# Side-chain swaps in a nanobody against a PqqD family protein

The starting design was a nanobody (VHH) of 124 residues, modelled against a PqqD family protein from Acidobacteriaceae.

Target sequence: MLTITPNLRSVVDHDGAVILDIPNNAMTTLNSTGAYVWERLERGMTLTAIVAELASETGTDEAVVAKDVDAFMEELKSKQLLAAF

Starting nanobody: QVQLQESGGGLVQAGGSLKLSCTASGLTFSSYTMGWFRQIARKKREFVASISSSGGSTNYLDSVKGRFIISRDDAKNTLYLQMNSLKPEDTAVYYCAAVRLGFNHNNPSNYDYWGQGTQVTVSS

Structure prediction before any mutation:
């Protein structure tokens, strides 16, 4: 199960997000689609719930949304912004 | 200030190949998804290809799949587009673009930065 890496600092709004990983001296910026998902991850929502909500709000097929979100999650993992527990 | 600068365009015969480059400065290149778009005069910019910030995910316009290969070299802050088996319908100005992490990378409205374009002309 993947969760947000602890002790990150972030600023999130409707236009995007900035995520700071101070120990690694790294900064990641997200556009509005990335920020939407990130904010819901911070609230503890499951990927299934996030995909369902996004698909409903955009009128997009859940399978298409799930593929996009999964690719985005892999990018977050590559930046060490997600951890297994 | 962010700058994206394309190069490698030119005139080529149908069936030929070109490799486009896009050098980026003023941004942390490895933190961006990169894309190529193209535009024929008086038409909307058309998505061509995108590559994720990690390089692990690529996406292509159906009509270029198998002919075009997008790649990136983060050590050189450079995005590439290898264009093979070129057709006259590939004639366009090609633009490099950068976007913060997210999805919907085939929509030009989502991209934060754009290059000035390089002309590719494919003669029959």

Residues are numbered sequentially along each chain, not by an antibody scheme. In the binder's CDR3 loop, Arg100 and Leu101 lay along target residues Thr29 to Asn31, while Phe103 rested among the target's helices against Thr33, Val37, Leu54, Asp68 and Phe72. Ser52, Ser53 and Ser54 of CDR2 hydrogen-bonded to target Glu75, and the backbone of Ser30 in CDR1 bonded to target Lys79.

Each candidate was made from, and compared with, the best design so far, called the parent. All structures and outcomes were computed from predictions of the interface, not measured.

(1) The predicted outcome of Val99Ala for engagement of the target was an improvement. The CDR3 valine had only grazed target Asn31, and alanine made no stable contact. Binder Ser53 gained a hydrogen bond to target Lys79, so the benefit may have been indirect. This candidate became the parent.

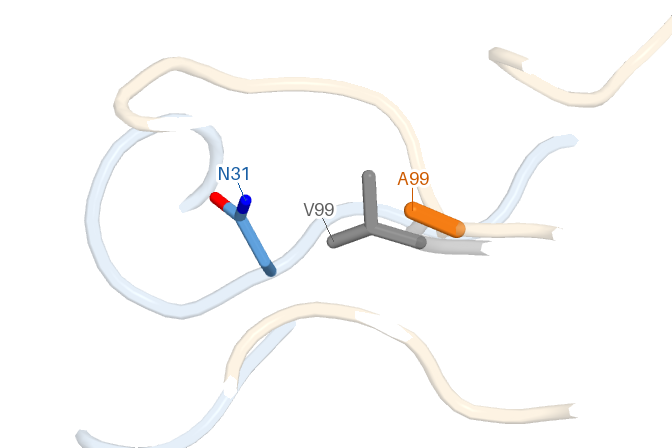
Val99Ala beside target Asn31, with the old side chain in gray, the new one in orange and the target's residues in blue. Throughout, dashed lines are the polar contacts of just the one model drawn; the discussion ignores those that don't recur across predictions.

(2) Our model estimated that Tyr32Gly with Ser54Lys greatly diminished binding. Gly32 lost the tyrosine's faint contact with target Thr29, and Lys54 leaned on target Ser78 in place of the serine's hydrogen bonds to Glu75. Binder Ser30 and Ser53 also lost their bonds to target Lys79. These polar losses probably outweighed new packing by binder Leu101.

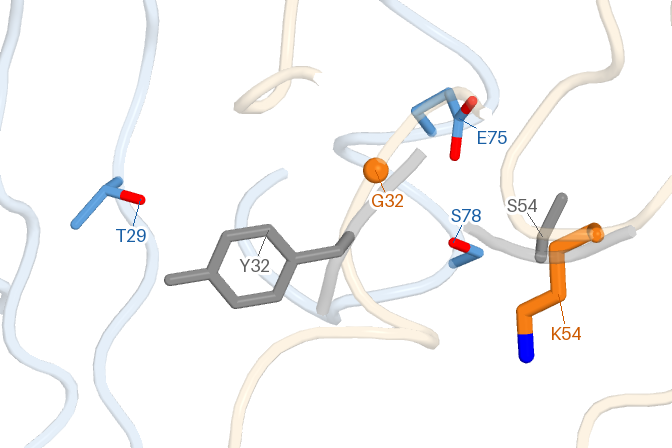
Ser54Lys and Tyr32Gly with target Thr29, Glu75 and Ser78.

(3) The predicted affinity of the Leu101Ile, Gly102Ser and Phe103Leu candidate decreased sharply, and it could not be placed reliably on the target. In the parent, this CDR3 stretch had formed backbone hydrogen bonds with target Thr29, Asn31 and Thr33 and set a ring against the helices. No single swap could be blamed.

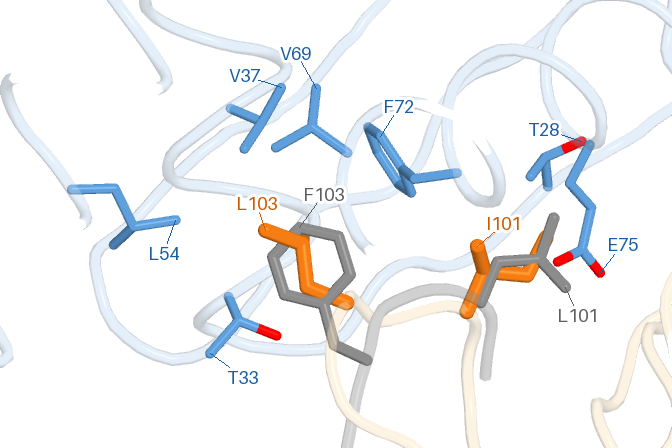
Phe103Leu and Leu101Ile with target Thr28, Thr33, Val37 and Phe72.

(4) With Ser31Phe and Phe103Leu, binding was expected to fall far below the parent's, and no dependable pose emerged. Binder Ser31 had only brushed target Met27 and Lys79. A bulky ring there, the removal of the ring at binder position 103, or both could have been responsible.

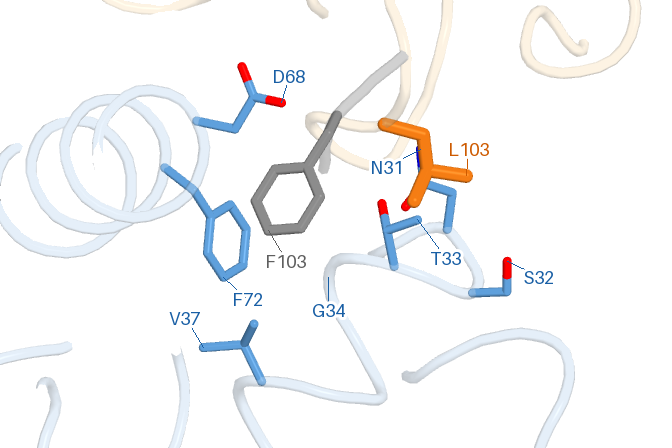
Phe103Leu laid onto the parent's pose, near target Thr33, Val37, Asp68 and Phe72.

(5) The computed outcome of Ser31Thr, Tyr32Arg and Leu101Val was a large loss of engagement, with the binder's position left uncertain. Both CDR1 residues had been peripheral, whereas Leu101 had paired its backbone with target Thr29 and Asn31. Valine, which branches close to the backbone, may have disturbed that pairing.

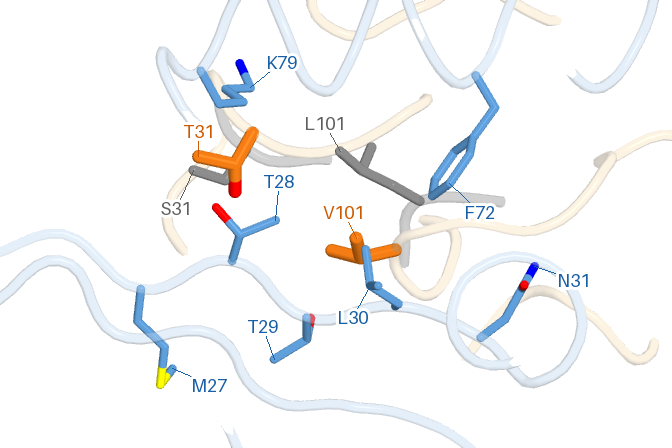
Leu101Val and Ser31Thr laid onto the parent's pose, with target Met27 to Asn31, Phe72 and Lys79.

(6) Our model estimated that Ser31Tyr, Leu101Tyr and Gly102Ala severely weakened binding, and it found no convincing pose. Every swap added bulk. Binder Gly102 had lain close to target Asn31, Thr33, Gly34 and Phe72, where even a methyl group might have lacked room.

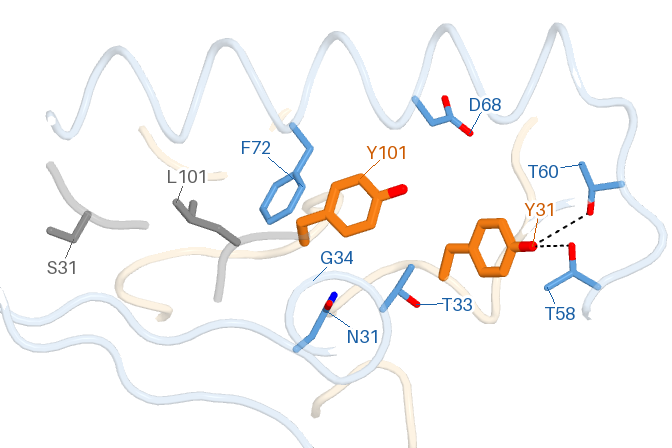
Leu101Tyr and Ser31Tyr with target Asn31, Thr33, Asp68 and Phe72.

(7) The Ser31Gln and Phe103Leu candidate's predicted affinity increased. Gln31 lightly touched target Thr28 as well as Met27 and Lys79. Leu103 gave up target Val37 and Leu54 but kept the backbone bond to Thr33 and the packing against Thr33, Asp68, Val69 and Phe72. Binder Leu101 also settled against target Glu75. Leucine could therefore serve at 103, suggesting that the losses in candidates 3 and 4 involved the accompanying swaps. Both changes were carried forward, and neither could be credited alone.

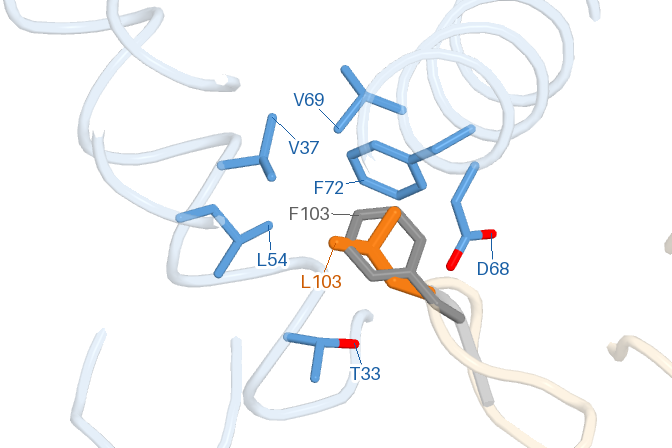
Phe103Leu among target Thr33, Val37, Leu54, Asp68, Val69 and Phe72.

(8) Once Ser30Asp, Ser54His and Gly102His were introduced, binding was expected to drop steeply. The serines had hydrogen-bonded to target Lys79 and Glu75, respectively, and the glycine had needed almost no space. Lost bonds and crowding were both plausible, but the pose was too uncertain to distinguish them.

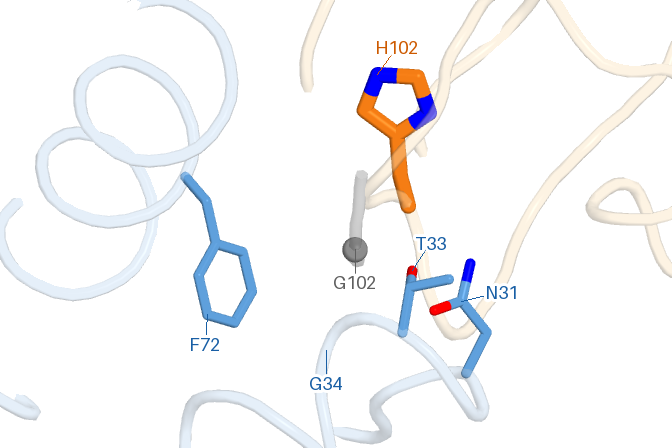
Gly102His laid onto the parent's pose, beside target Asn31, Thr33, Gly34 and Phe72.

(9) The predicted outcome of Gln31Ala, Leu101Phe and Leu103Ile was a heavy loss of engagement, without a trustworthy pose. Binder Leu101 had rested on target Glu75 and Lys79, and Leu103 on a patch including target Val69 and Phe72. Both replacements were hydrophobic, hinting that shape also mattered, although the shortened CDR1 residue may have contributed.

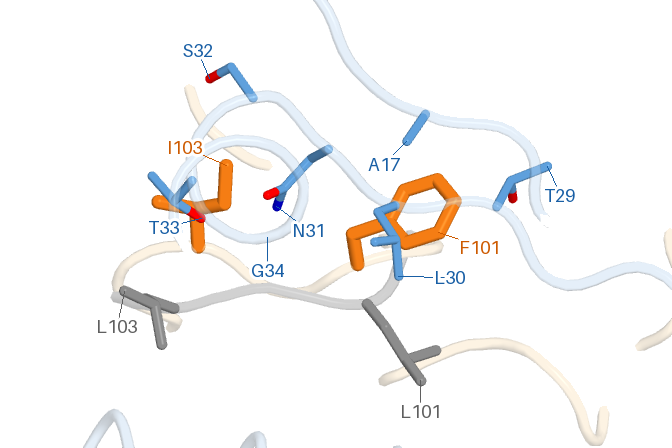
Leu101Phe and Leu103Ile laid onto the parent's pose, with target Ala17 and Thr29 to Gly34.

(10) Our model estimated that Ser53Asn with Leu103Ala greatly diminished binding, and it could not settle the binder's placement. Binder Ser53 had bridged target Glu75 and Lys79, which the longer asparagine might not reproduce. Alanine was probably too short to cover the helical patch as leucine had.

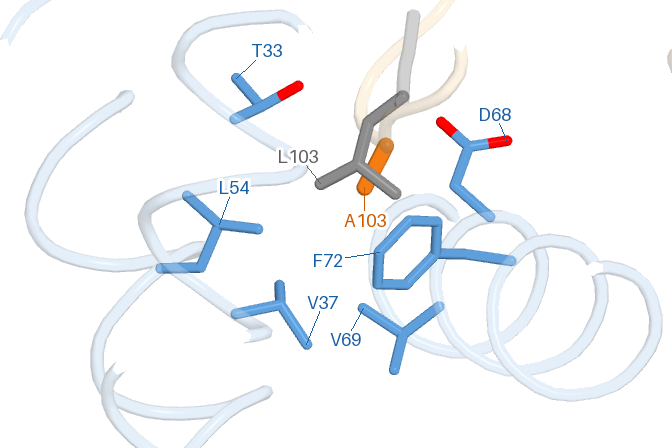
Leu103Ala with target Thr33, Val37, Val69 and Phe72.

(11) The predicted affinity of the Ala99Val, Arg100Tyr and Asn104Phe candidate increased. The restored Val99 now packed against target Asn31. Tyr100 lost arginine's hydrogen bonds to the target backbone at Asp15 and Leu30, but kept the packing along Thr29 to Asn31 and the backbone bond to Asn31. Phe104 retained a backbone bond to target Asp68 and added packing against Leu54, Val65 and Asp68.

Binder Leu101 and Leu103 also packed more widely, while Ser30, Ser53 and Leu101 gave up backbone bonds to target Lys79, Glu75 and Thr29, respectively. Broader hydrophobic contact plausibly outweighed these losses, and candidate 1 suggested that valine itself was no general advantage. All three swaps entered the parent.

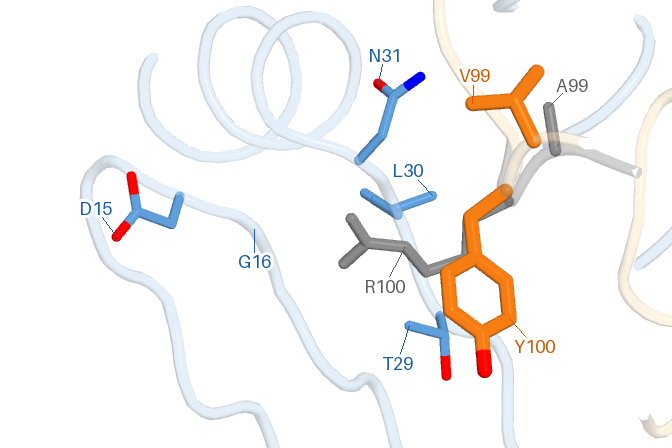
Arg100Tyr and Ala99Val with target Asp15, Gly16, Thr29, Leu30 and Asn31.

(12) With Ser54Trp, Gly56Thr and Gly102Leu, binding was expected to decrease greatly, and no reliable complex was obtained. Binder Gly56 had made no lasting contact. The likelier causes were removal of the serine hydroxyl beside target Glu75 and crowding by leucine near target Gly34 and Phe72.

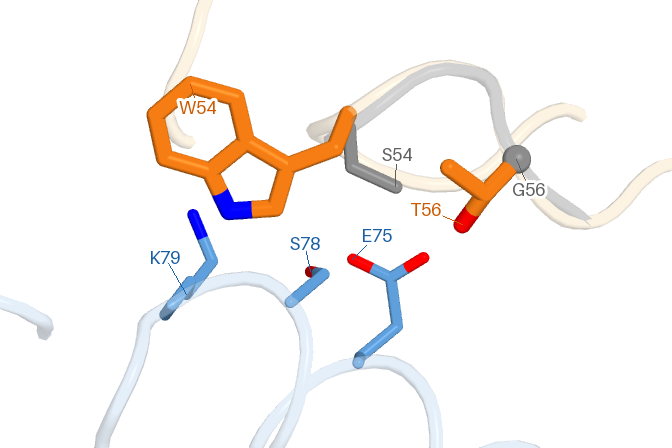
Ser54Trp and Gly56Thr laid onto the parent's pose, near target Glu75, Ser78 and Lys79.

(13) The computed outcome of Ser52Tyr, Tyr100Pro and Leu101Gly was a large loss of engagement. Tyr52 traded a hydrogen bond to target Glu75 for packing against Ala71 and Glu75, and Pro100 lost the backbone bond to target Asn31. Gly101 paired with the target backbone at Thr29 and Asn31 but shed leucine's contacts with Leu30, Phe72, Glu75 and Lys79. Backbone pairing at 101 was apparently insufficient to compensate.

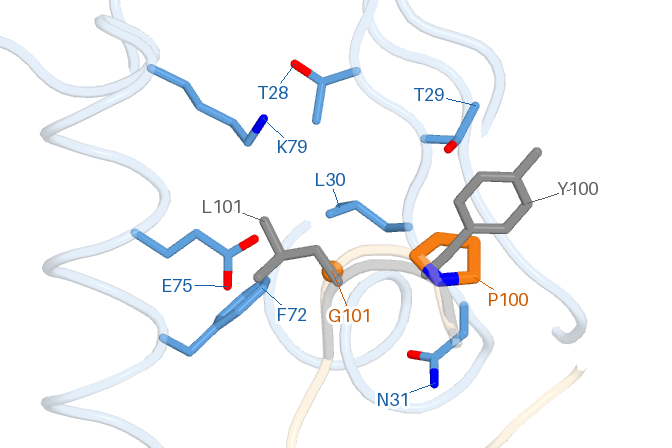
Leu101Gly and Tyr100Pro with target Thr28 to Asn31, Phe72, Glu75 and Lys79.

(14) Our model estimated that Gln31Ala, Tyr100Arg and Phe104Gly sharply reduced binding, leaving the pose unresolved. Arginine had served at 100 in earlier parents. Suspicion thus fell more on removing Gln31, which by then bonded to the backbone of target Met27, and Phe104, which had covered target Leu54 and Val65.

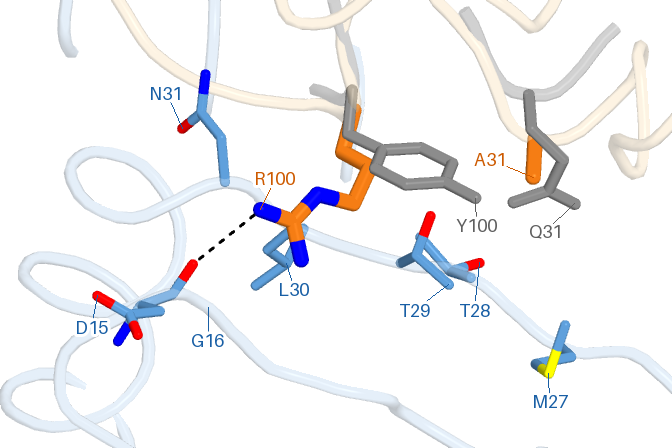
Tyr100Arg and Gln31Ala with target Asp15, Gly16 and Met27 to Asn31.

(15) The Ser54Asn and Phe104Gly candidate's predicted affinity decreased. Asn54 only skimmed target Ser78 and Lys79, and binder positions 52 to 54 all lost their hydrogen bonds to target Glu75. Gly104 left target Leu54 and Val65 and scarcely reached Asp68. Binder Leu101 regained its backbone bond to target Thr29, apparently too little to offset losses at both sites.

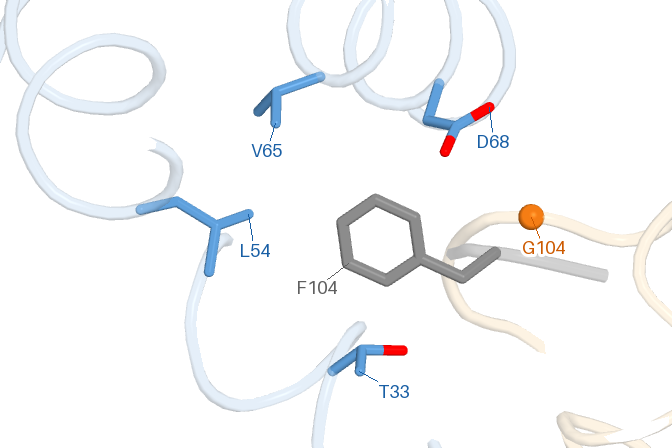
Phe104Gly with target Thr33, Leu54, Val65 and Asp68.

(16) With Ser57Tyr, binding was expected to stay about level with the parent's. The CDR2 tyrosine lay against target Ala71, which serine had hardly reached. Covering so small a side chain seemed to add little, and the swap was not kept.

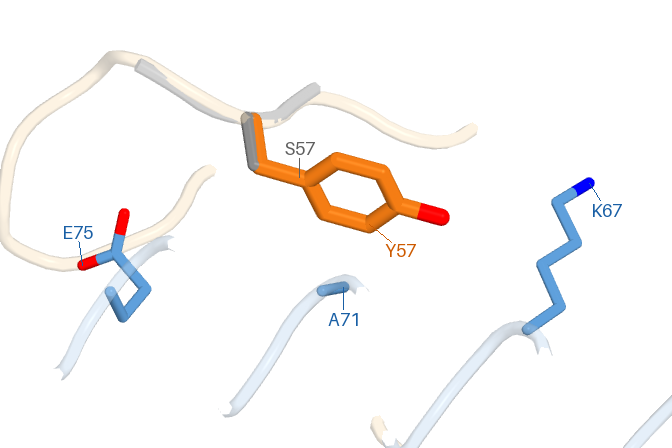
Ser57Tyr with target Lys67, Ala71 and Glu75.

(17) The predicted outcome of Ser54Arg with Asn59Thr was essentially no change in engagement. Arg54 left target Glu75, bonded to the backbone of Met27 and lay against Lys79 despite their like charges. Binder Ser53 lost its bonds to target Glu75 and Lys79, while binder Ser57 gained one to Glu75. Neither residue at 59 made steady contact. Gains and losses appeared to cancel, and the parent was retained.

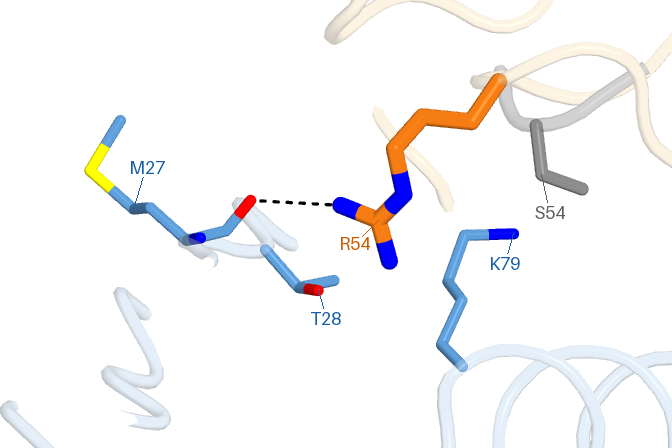
Ser54Arg with target Met27, Thr28 and Lys79, the parent laid onto the candidate's pose.

(18) Our model estimated that Ser54Asp, Gly102Tyr and Leu103Trp greatly diminished binding, and it offered no credible placement. In the parent's arrangement, aspartate would have brought a negative charge beside target Glu75, and two large rings would probably have competed for space near target Thr33 and Phe72.

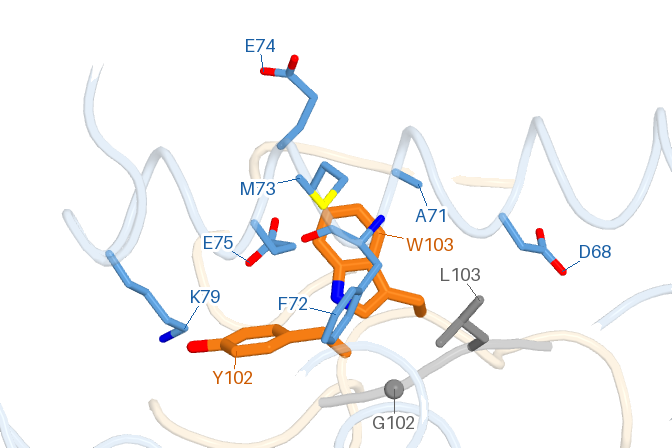
Leu103Trp and Gly102Tyr laid onto the parent's pose, with target Asp68, Ala71 to Glu75 and Lys79.

(19) The Leu101Tyr and Leu103Glu candidate's predicted affinity fell steeply, and its pose was indeterminate. Tyrosine may have fitted poorly where leucine had met target Leu30 and Phe72. Glutamate would have set a charge against hydrophobic target Val37 and Val69, close to acidic Asp68.

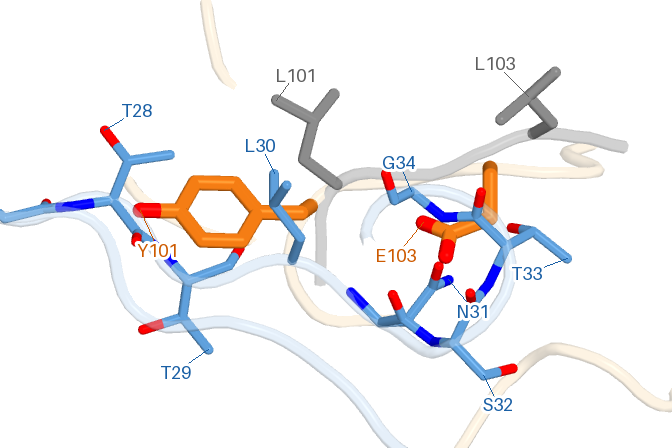
Leu103Glu and Leu101Tyr laid onto the parent's pose, along target Met27 to Gly34.

Candidate 11 was the best design overall, with a confidently modelled interface and predicted binding far better than the starting design's. It carried Ser31Gln, Arg100Tyr, Phe103Leu and Asn104Phe, position 99 having returned to valine.

Final nanobody: QVQLQESGGGLVQAGGSLKLSCTASGLTFSQYTMGWFRQIARKKREFVASISSSGGSTNYLDSVKGRFIISRDDAKNTLYLQMNSLKPEDTAVYYCAAVYLGLFHNNPSNYDYWGQGTQVTVSS

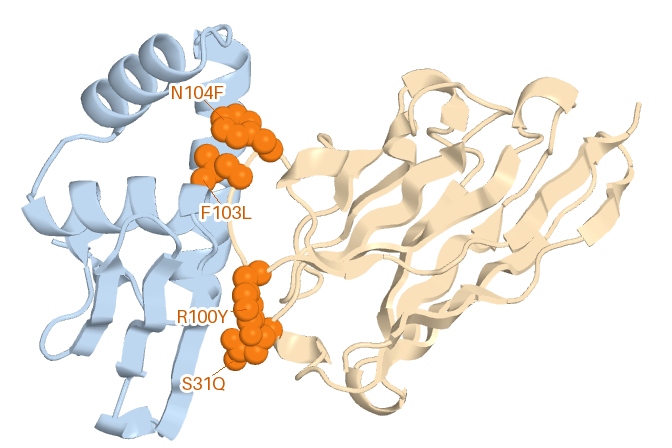
The whole final complex, with the target in pale blue, the binder in pale orange and side chains that differ from the start as orange spheres.

Against this target, the predictions favored a CDR3 combining hydrophobic packing with backbone hydrogen bonds to target Asn31, Thr33 and Asp68. Binder position 100 accepted tyrosine or arginine, both long enough to lie along target Thr29 to Asn31. Leucine was preferred at 101, against target Leu30 and Phe72, and glycine at 102. Leucine or phenylalanine suited 103, facing target Val37, Val69 and Phe72, and phenylalanine at 104 extended the contact to target Leu54 and Val65. Outside CDR3, the predictions favored small hydrogen-bond donors at binder positions 52 to 54 around target Glu75, although arginine was tolerated at 54, and they accommodated glutamine at 31 near target Met27.

The changes to avoid, by these predictions, were replacing binder Leu101, adding a side chain at 102, placing alanine, isoleucine, tryptophan or glutamate at 103, reducing 104 to glycine, and giving up bonds to target Glu75 without a substitute. Each came with other swaps, so these preferences remained inferences from combined changes.